Tuning a minibinder against a CarD family transcriptional regulator

The chemical problem at this site is that greasy and charged groups share one surface. The target, a CarD family transcriptional regulator from Eubacteriales, presents helices on which aliphatic and aromatic side chains lie among lysines and other polar residues. A binder has to cover nonpolar surface without stripping water from charges it cannot pair.

The target sequence is: MYQVGDNIVFGSKGICRVEHVGVLEIADMPRNKMYYTLNPYFIKGSKFYTPVDNDKVIMRPVIPKDEAMKLIDDIKNIDSLWVADEKRRESEYKEAMKRCDCRELVKIIKTIYFRKQSRLKDGKKLTTIDTKYFKLAEENFYGELAISLNMDVKAVKEFVRTRVKKLVIE

The starting minibinder, 65 residues long, is: GDEEREERDVGMTREQLLTVVFLWDVLDPSEEAQSLLFRLTDESISEEETREVAREFAEVIRRAQ

Backbone model:
Amino acid sequence: MYQVGDNIVFGSKGICRVEHVGVLEIADMPRNKMYYTLNPYFIKGSKFYTPVDNDKVIMRPVIPKDEAMKLIDDIKNIDSLWVADEKRRESEYKEAMKRCDCRELVKIIKTIYFRKQSRLKDGKKLTTIDTKYFKLAEENFYGELAISLNMDVKAVKEFVRTRVKKLVIE
Amino acid sequence: GDEEREERDVGMTREQLLTVVFLWDVLDPSEEAQSLLFRLTDESISEEETREVAREFAEVIRRAQ
């Protein structure tokens, strides 16, 4: 059970802070039903309310610093997300994001980046679907790392660049 | 002597190297990094060509210091 002030990942909504745990004093809400009030870090204007016993949406803590460090050093070993049927591409991205797994976000980022390079060879821009999910996956990935490492997003990107340098030169 | 090869980063696959070049270039895209990325998107390049790209990328990193 999460406490007020905890940082969690809430399904595909991304990183949230637990603002309140308790019965909601809204209209005719059941008095014996406990809710989390979740304040998203990177989605403007909205709070989320979910039962503490919600088993429909994955909730997990933000990964600890040591796990974030290992993930960064292992990024090169994470495969691209392969999609067999273009009609299913968006749903594959959506399902991958719902898993609340940083490695799945990396797969989305990698596959869209490779598609961008391939389309540039043909003088084409990235598709609307790919543009949308690249932005969302990057925000969730670097946003979680920012919380895990206690850095802003720009600093996380520079940190990743420094770790990449060590992998290549050392 | 010690003539054992230092094999730390020569064992990267094409996809691994492509990821590393991408992560390096995420902040400041450059013509050199883009050229390396285009070469790495060719799935038919040899392991020898991949090692050559890795060496070129190492030089890109050294010049940025």
């Amino acid at each position: 059970m999460y406490q007020v002030g905890d940082n969690i990942v809430f399904g595909s909504k991304g990183i949230c802070r637990v603002e309140h745990v308790g019965v909601l004093e809204i209209a005719d809400m059941p008095r014996n039903k406990m809710y989390y009030t979740l304040n998203p870090y990177f989605i403007k204007g909205s709070k989320f309310y979910t039962p503490v016993d919600n088993d429909k949406v994955i909730m997990r803590p933000v990964i600890p610093k040591d796990e974030a460090m290992k993930l960064i050093d292992d990024i090169k070993n994470i495969d691209s997300l392969w999609v067999a049927d273009e009609k299913r591409r968006e749903s594959e991205y959506k399902e991958a994001m719902k898993r609340c797994d940083c490695r799945e976000l990396v797969k989305i980022i990698k596959t869209i980046y490779f598609r961008k390079q391939s389309r540039l060879k043909d003088g084409k821009k990235l598709t609307t679907i790919d543009t949308k999910y690249f932005k969302l996956a990057e925000e969730n990935f670097y946003g979680e790392l920012a919380i895990s490492l206690n850095m802003d997003v720009k600093a996380v990107k520079e940190f990743v660049r420094t770790r990449v340098k060590k992998l290549v030169i050392e | 002597g010690d003539e054992e090869r230092e094999e730390r980063d020569v064992g990267m696959t094409r996809e691994q190297l492509l990821t590393v070049v991408f992560l390096w270039d995420v902040l400041d895209p450059s013509e050199e990094a883009q050229s390396l990325l285009f070469r790495l998107t060719d799935e038919s390049i040899s392991e020898e060509e991949t090692r050559e790209v890795a060496r070129e990328f190492a030089e890109v990193i050294r010049r940025a210091q």

Every structure and binding outcome here is a computational prediction, and none comes from an assay. Each design is compared with the parent sequence, meaning the best one so far, and its changes are kept only if it improves on that parent. Changed positions always belong to the binder.

The first design changes D to F at position 9 in helix 1 and F to L at position 22 in helix 2. D9 grazes target L167 and V168, while F22 rests on target I109 and Y113. With both changes, predicted affinity falls. No reliable bound arrangement emerges, so contacts cannot explain the loss or assign it to either change.

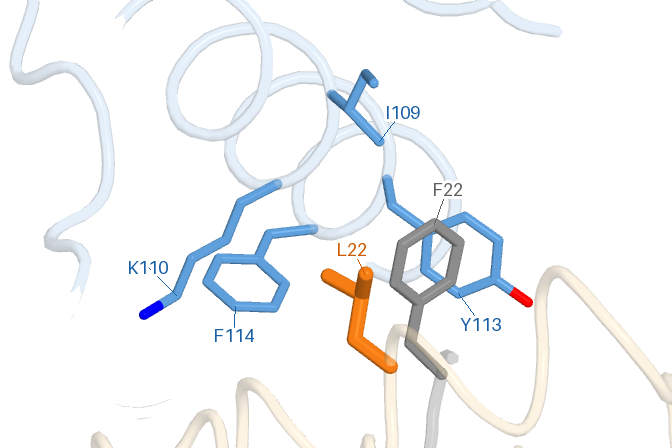
F to L at position 22, with the old side chain in gray, the new one in orange, and target I109, K110, Y113 and F114 in blue. Throughout, dashed lines are the polar contacts of just the one model drawn; the text counts only contacts that most of the models share.

Next is V to M at position 26 in helix 2, where valine only brushes target E138. This should make binding tighter. M26 lies against target I109, Y113 and F134, so the longer, flexible side chain probably reaches a hydrophobic patch that valine cannot. This design becomes the parent sequence.

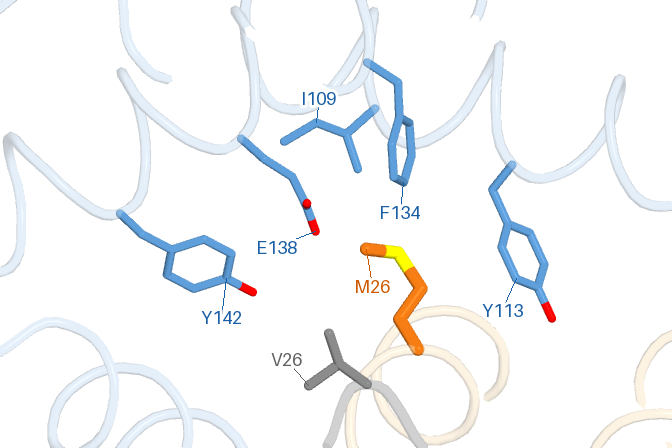
V to M at position 26, with target I109, Y113, F134, E138 and Y142.

In helix 3, T to M at position 41 replaces a threonine that has no stable target contact in this parent. The variant is predicted to associate more readily. M41 leans on target Q117, which binder Q34 and F38 also now engage, suggesting that methionine helps seat the whole helix. M41 is carried forward.

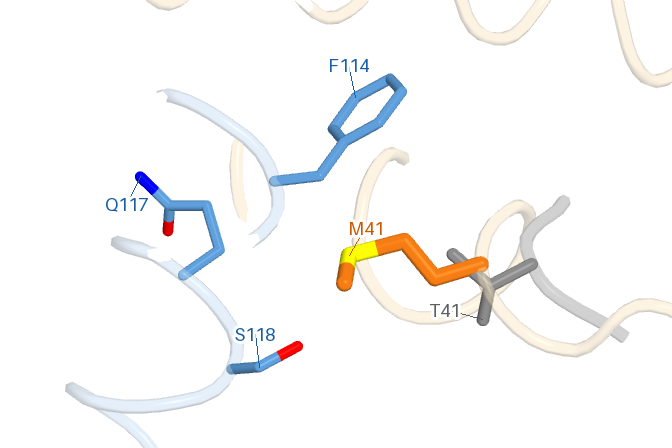
T to M at position 41, with target F114, Q117 and S118.

A to Q at position 64 alters a helix 4 residue that skims target R161 and K165. The change decreases computed affinity. Q64 hydrogen bonds to target R161, but binder D28 loses its contact with that arginine. The new bond may simply compete with a more useful interaction.

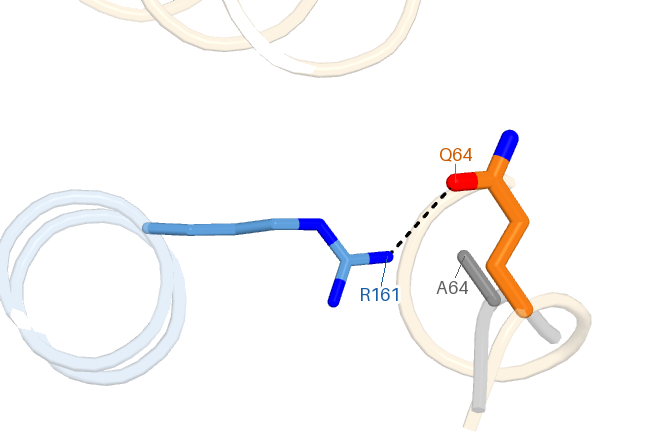
A to Q at position 64, with target R161.

The next design pairs L to A at position 23 in helix 2 with F to Y at position 38 in helix 3. L23 sits against target I75 and V164, and F38 against target Q117. Modelled binding is reduced. The binder shifts: A23 meets target K76, Y38 hydrogen bonds to target Q117 and touches K121, and binder Q16 lets go of target K76 and N77. Losing leucine's bulk is a plausible cause, though this pair alone cannot show it.

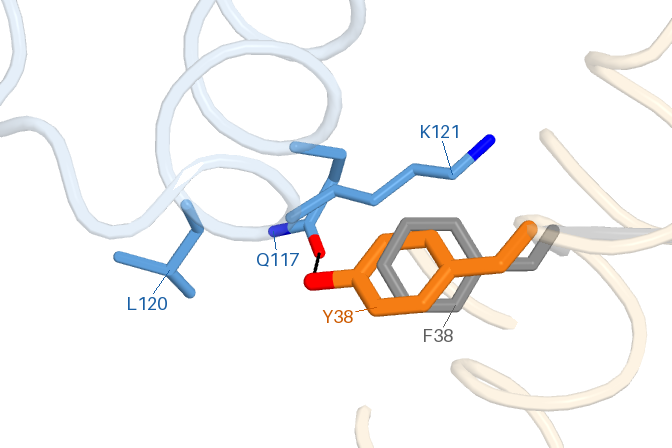
F to Y at position 38, with target Q117, L120 and K121.

Two helix 2 aromatics change together, F to L at position 22 and W to L at position 24. F22 contacts target I109, K110, Y113 and F114, and W24 contacts target R161. Predicted affinity rises. L22 keeps all those partners except I109, while L24 spans target R161, V164 and K165. Smaller side chains may let the helix fit more snugly. Both leucines enter the parent sequence.

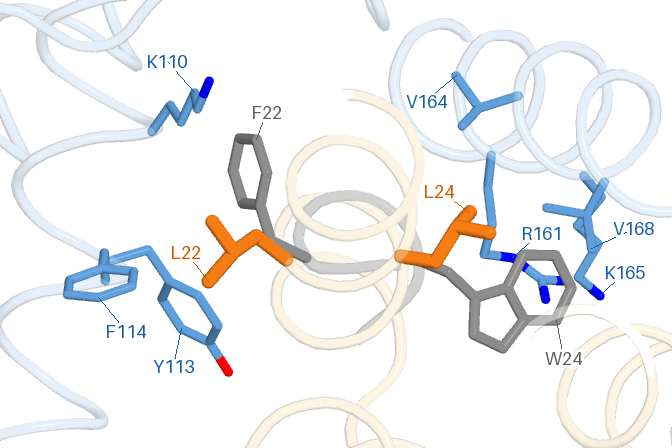
F to L at position 22 and W to L at position 24, with target K110, Y113, F114, R161, V164 and K165.

L to R at position 27 replaces a helix 2 leucine lying along target K157 and R161. Binding is expected to be weaker. R27 finds no lasting partner, and binder M26 loses target I109. Leucine can pack against the carbon stems of basic residues, whereas arginine is probably repelled by their charged tips.

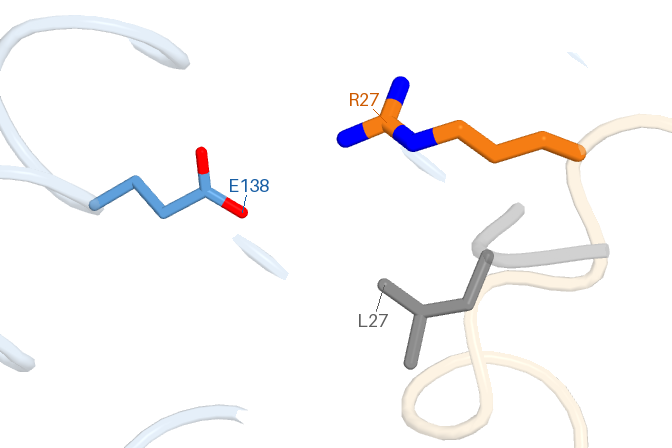
L to R at position 27, with the old binder laid onto the new pose and target E138 drawn.

Another design combines D to F at position 9 with L to W at position 24. D9 has no steady partner, and L24 touches target R161, V164 and K165. The variant is predicted to associate about as readily as the parent. F9 only grazes target V168. W24 gives up target V164 while binder L27 and D28 gain contacts, apparently an even trade.

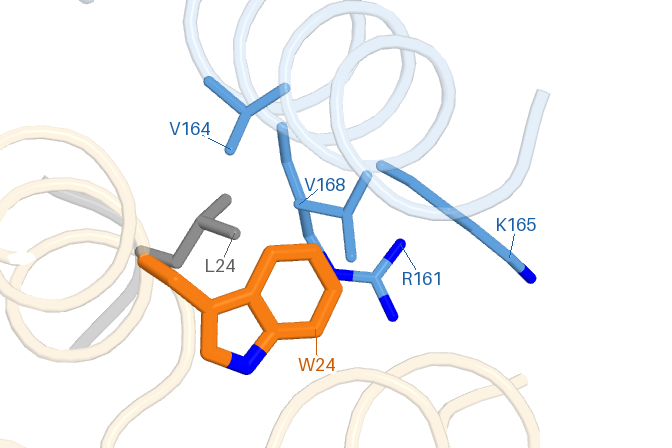
L to W at position 24, with target R161, V164, K165 and V168.

L to N at position 37 changes a helix 3 residue resting on target Q117. Computed affinity decreases sharply. N37 hardly reaches Q117, and binder L22 loses target K110, but these differences seem too small to explain the drop. Polar asparagine may disrupt hydrophobic packing that holds the binder's own helices together.

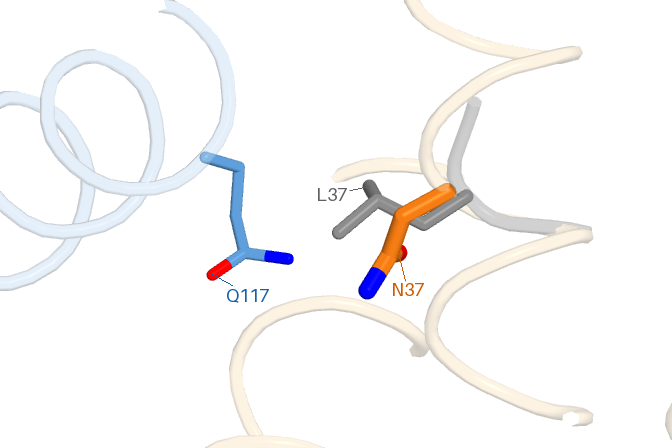
L to N at position 37, with target Q117.

Now L to W at position 24 comes alone, replacing the leucine that touches target R161, V164 and K165. Modelled binding is essentially unchanged. W24 retains R161 and K165, and binder L27 and D28 pick up target V160 and R161. Since either residue serves at position 24, the earlier gain from two leucines likely owes more to L22, at least in this background.

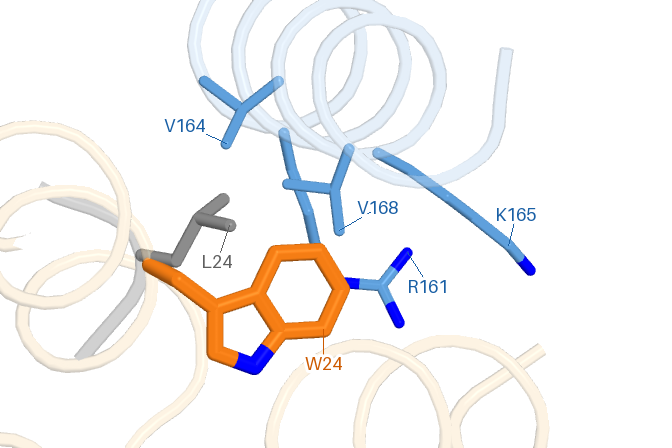
L to W at position 24, with target R161, V164, K165 and V168.

F to Y at position 38 also gets its own design, with F38 lying against target Q117 and K121. Predicted affinity stays about where it was. Y38 keeps both contacts, so the hydroxyl seems to matter little. That points to A23 as the likelier liability in the earlier pair.

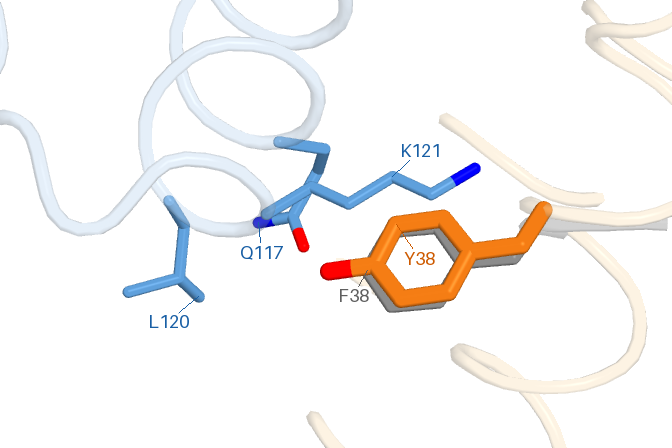
F to Y at position 38, with target Q117, L120 and K121.

The next design changes D to F at position 9 and T to K at position 19. D9 lacks a stable contact, while T19, in helix 2, touches target K76 and hydrogen bonds to target K110. Together the changes should tighten binding in the model. K19 forms a salt bridge with target D79, and the binder shifts, bringing its R8 to the backbone of target I169 and E170 while its Q16 releases target K76 and N77. F9 has no steady partner, so the charge pair is the likelier reason, although K19 is not tested alone. Both changes join the parent sequence.

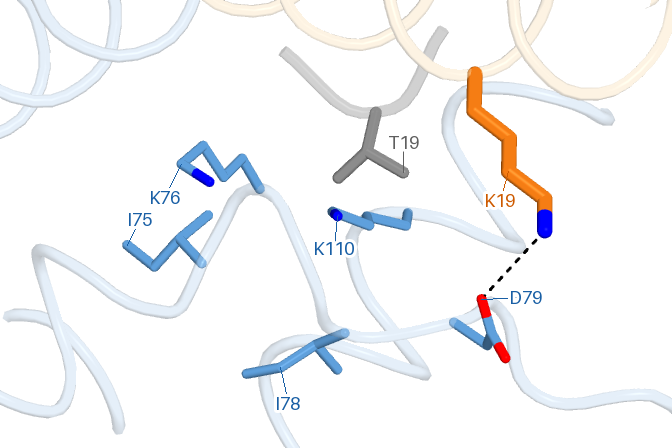
T to K at position 19, with target K76, D79 and K110.

L to M at position 24 comes with M to L at position 41. In the shifted arrangement, L24 touches target K165, V168 and I169, and M41 touches target F114, Q117 and S118. This variant is predicted to associate about as readily as the parent. M24 keeps the same partners and L41 meets target F114 and K121, suggesting that similarly sized nonpolar residues can stand in for one another here.

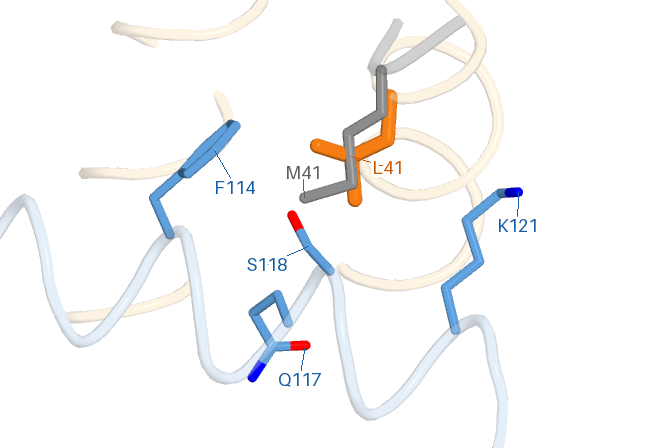
M to L at position 41, with target F114, Q117, S118 and K121.

L to V at position 37 shortens the side chain resting on target Q117. The change does not appreciably alter computed affinity. V37 scarcely reaches Q117, which binder L22 now touches. Asparagine loosens the same contact at far greater cost, so nonpolar character probably matters more here than reach.

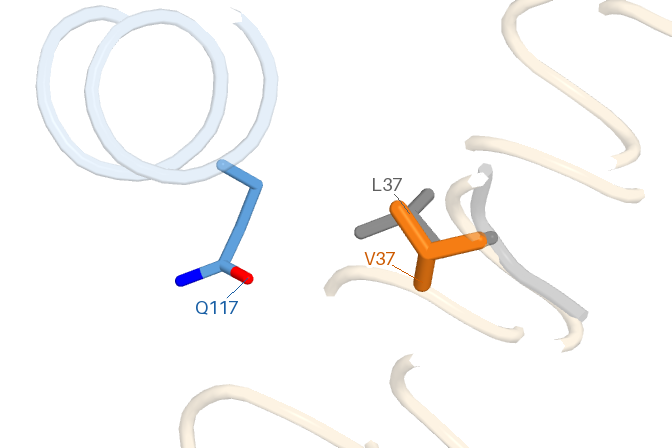
L to V at position 37, with target Q117.

Q to R at position 34 replaces a helix 3 glutamine that hydrogen bonds to target Q117. Modelled binding is about the same. R34 lies against target L120, and binder D25 takes up a hydrogen bond to target Q117, which may compensate.

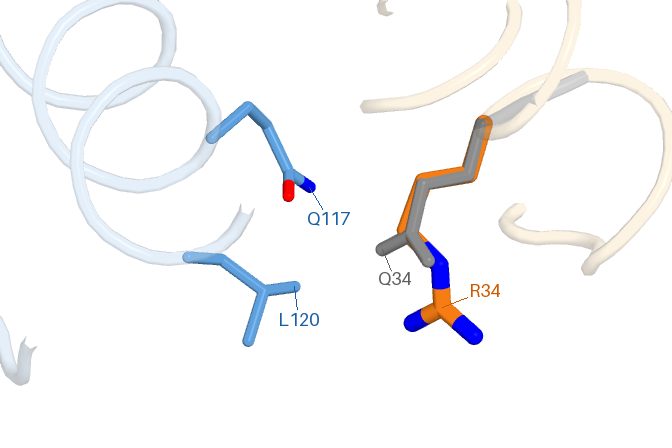
Q to R at position 34, with target Q117 and L120.

R to M at position 8 replaces the helix 1 arginine that hydrogen bonds to the backbone of target I169 and E170. Predicted affinity holds roughly level. M8 merely brushes target V168. Bonds to a chain end, likely mobile and exposed to water, may be worth little.

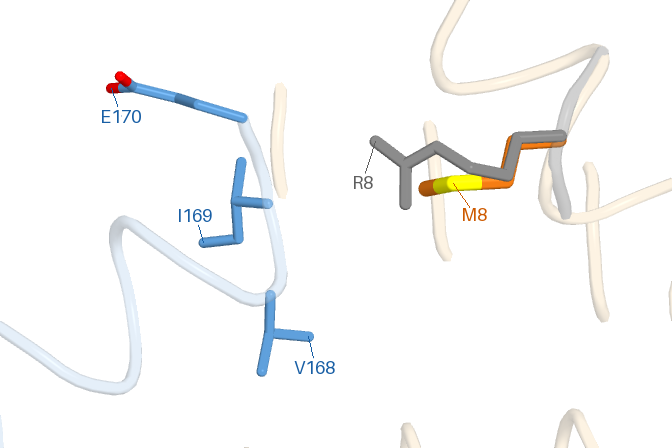
R to M at position 8, with target V168, I169 and E170.

F to W at position 38 enlarges the ring lying against target Q117, L120 and K121. Binding is expected to be little different. W38 hydrogen bonds to Q117 and still covers the other two, so this spot seems to accept any of the three aromatics tried.

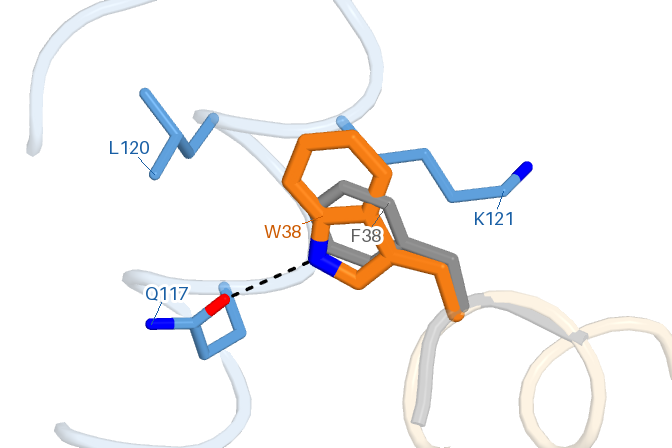
F to W at position 38, with target Q117, L120 and K121.

The best design overall carries F9, K19, L22, L24, M26 and M41. It is predicted to bind far better than the starting minibinder, and its interface is modelled with confidence.

Its sequence is: GDEEREERFVGMTREQLLKVVLLLDMLDPSEEAQSLLFRLMDESISEEETREVAREFAEVIRRAQ

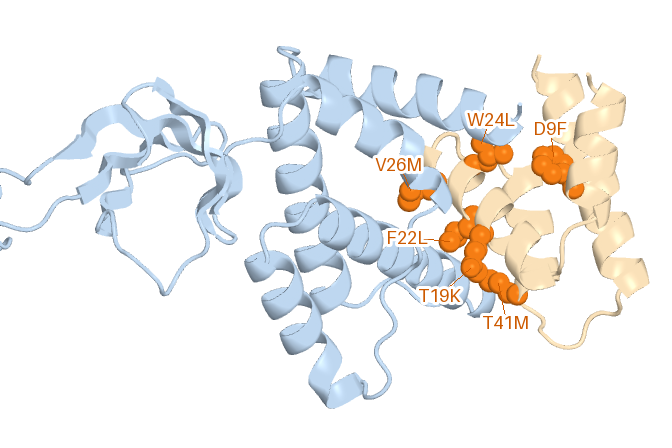
The whole final complex, with the target in pale blue, the binder in pale orange, and side chains that differ from the start as orange spheres.

For this target, the predictions favor an interface carried by aliphatic side chains on binder helix 2. That means leucine at position 22 against target Y113 and F114, methionine at 26 reaching target I109 and Y113, and leucines at 23 and 27 against target V164 and neighboring basic residues. Position 24 accepts leucine, methionine or tryptophan in the backgrounds tried. Lysine at 19, paired with target D79, appears to be a useful place for positive charge.

On helix 3, they favor methionine or perhaps leucine at position 41 near target F114, an aromatic at 38 over target Q117 and K121, and a nonpolar residue at 37. The hydrogen bonds from binder positions 8 and 34 look replaceable. The changes to avoid are asparagine at 37 above all, arginine at 27 beside the target's positive charges, glutamine at 64, and probably a side chain as small as alanine at 23.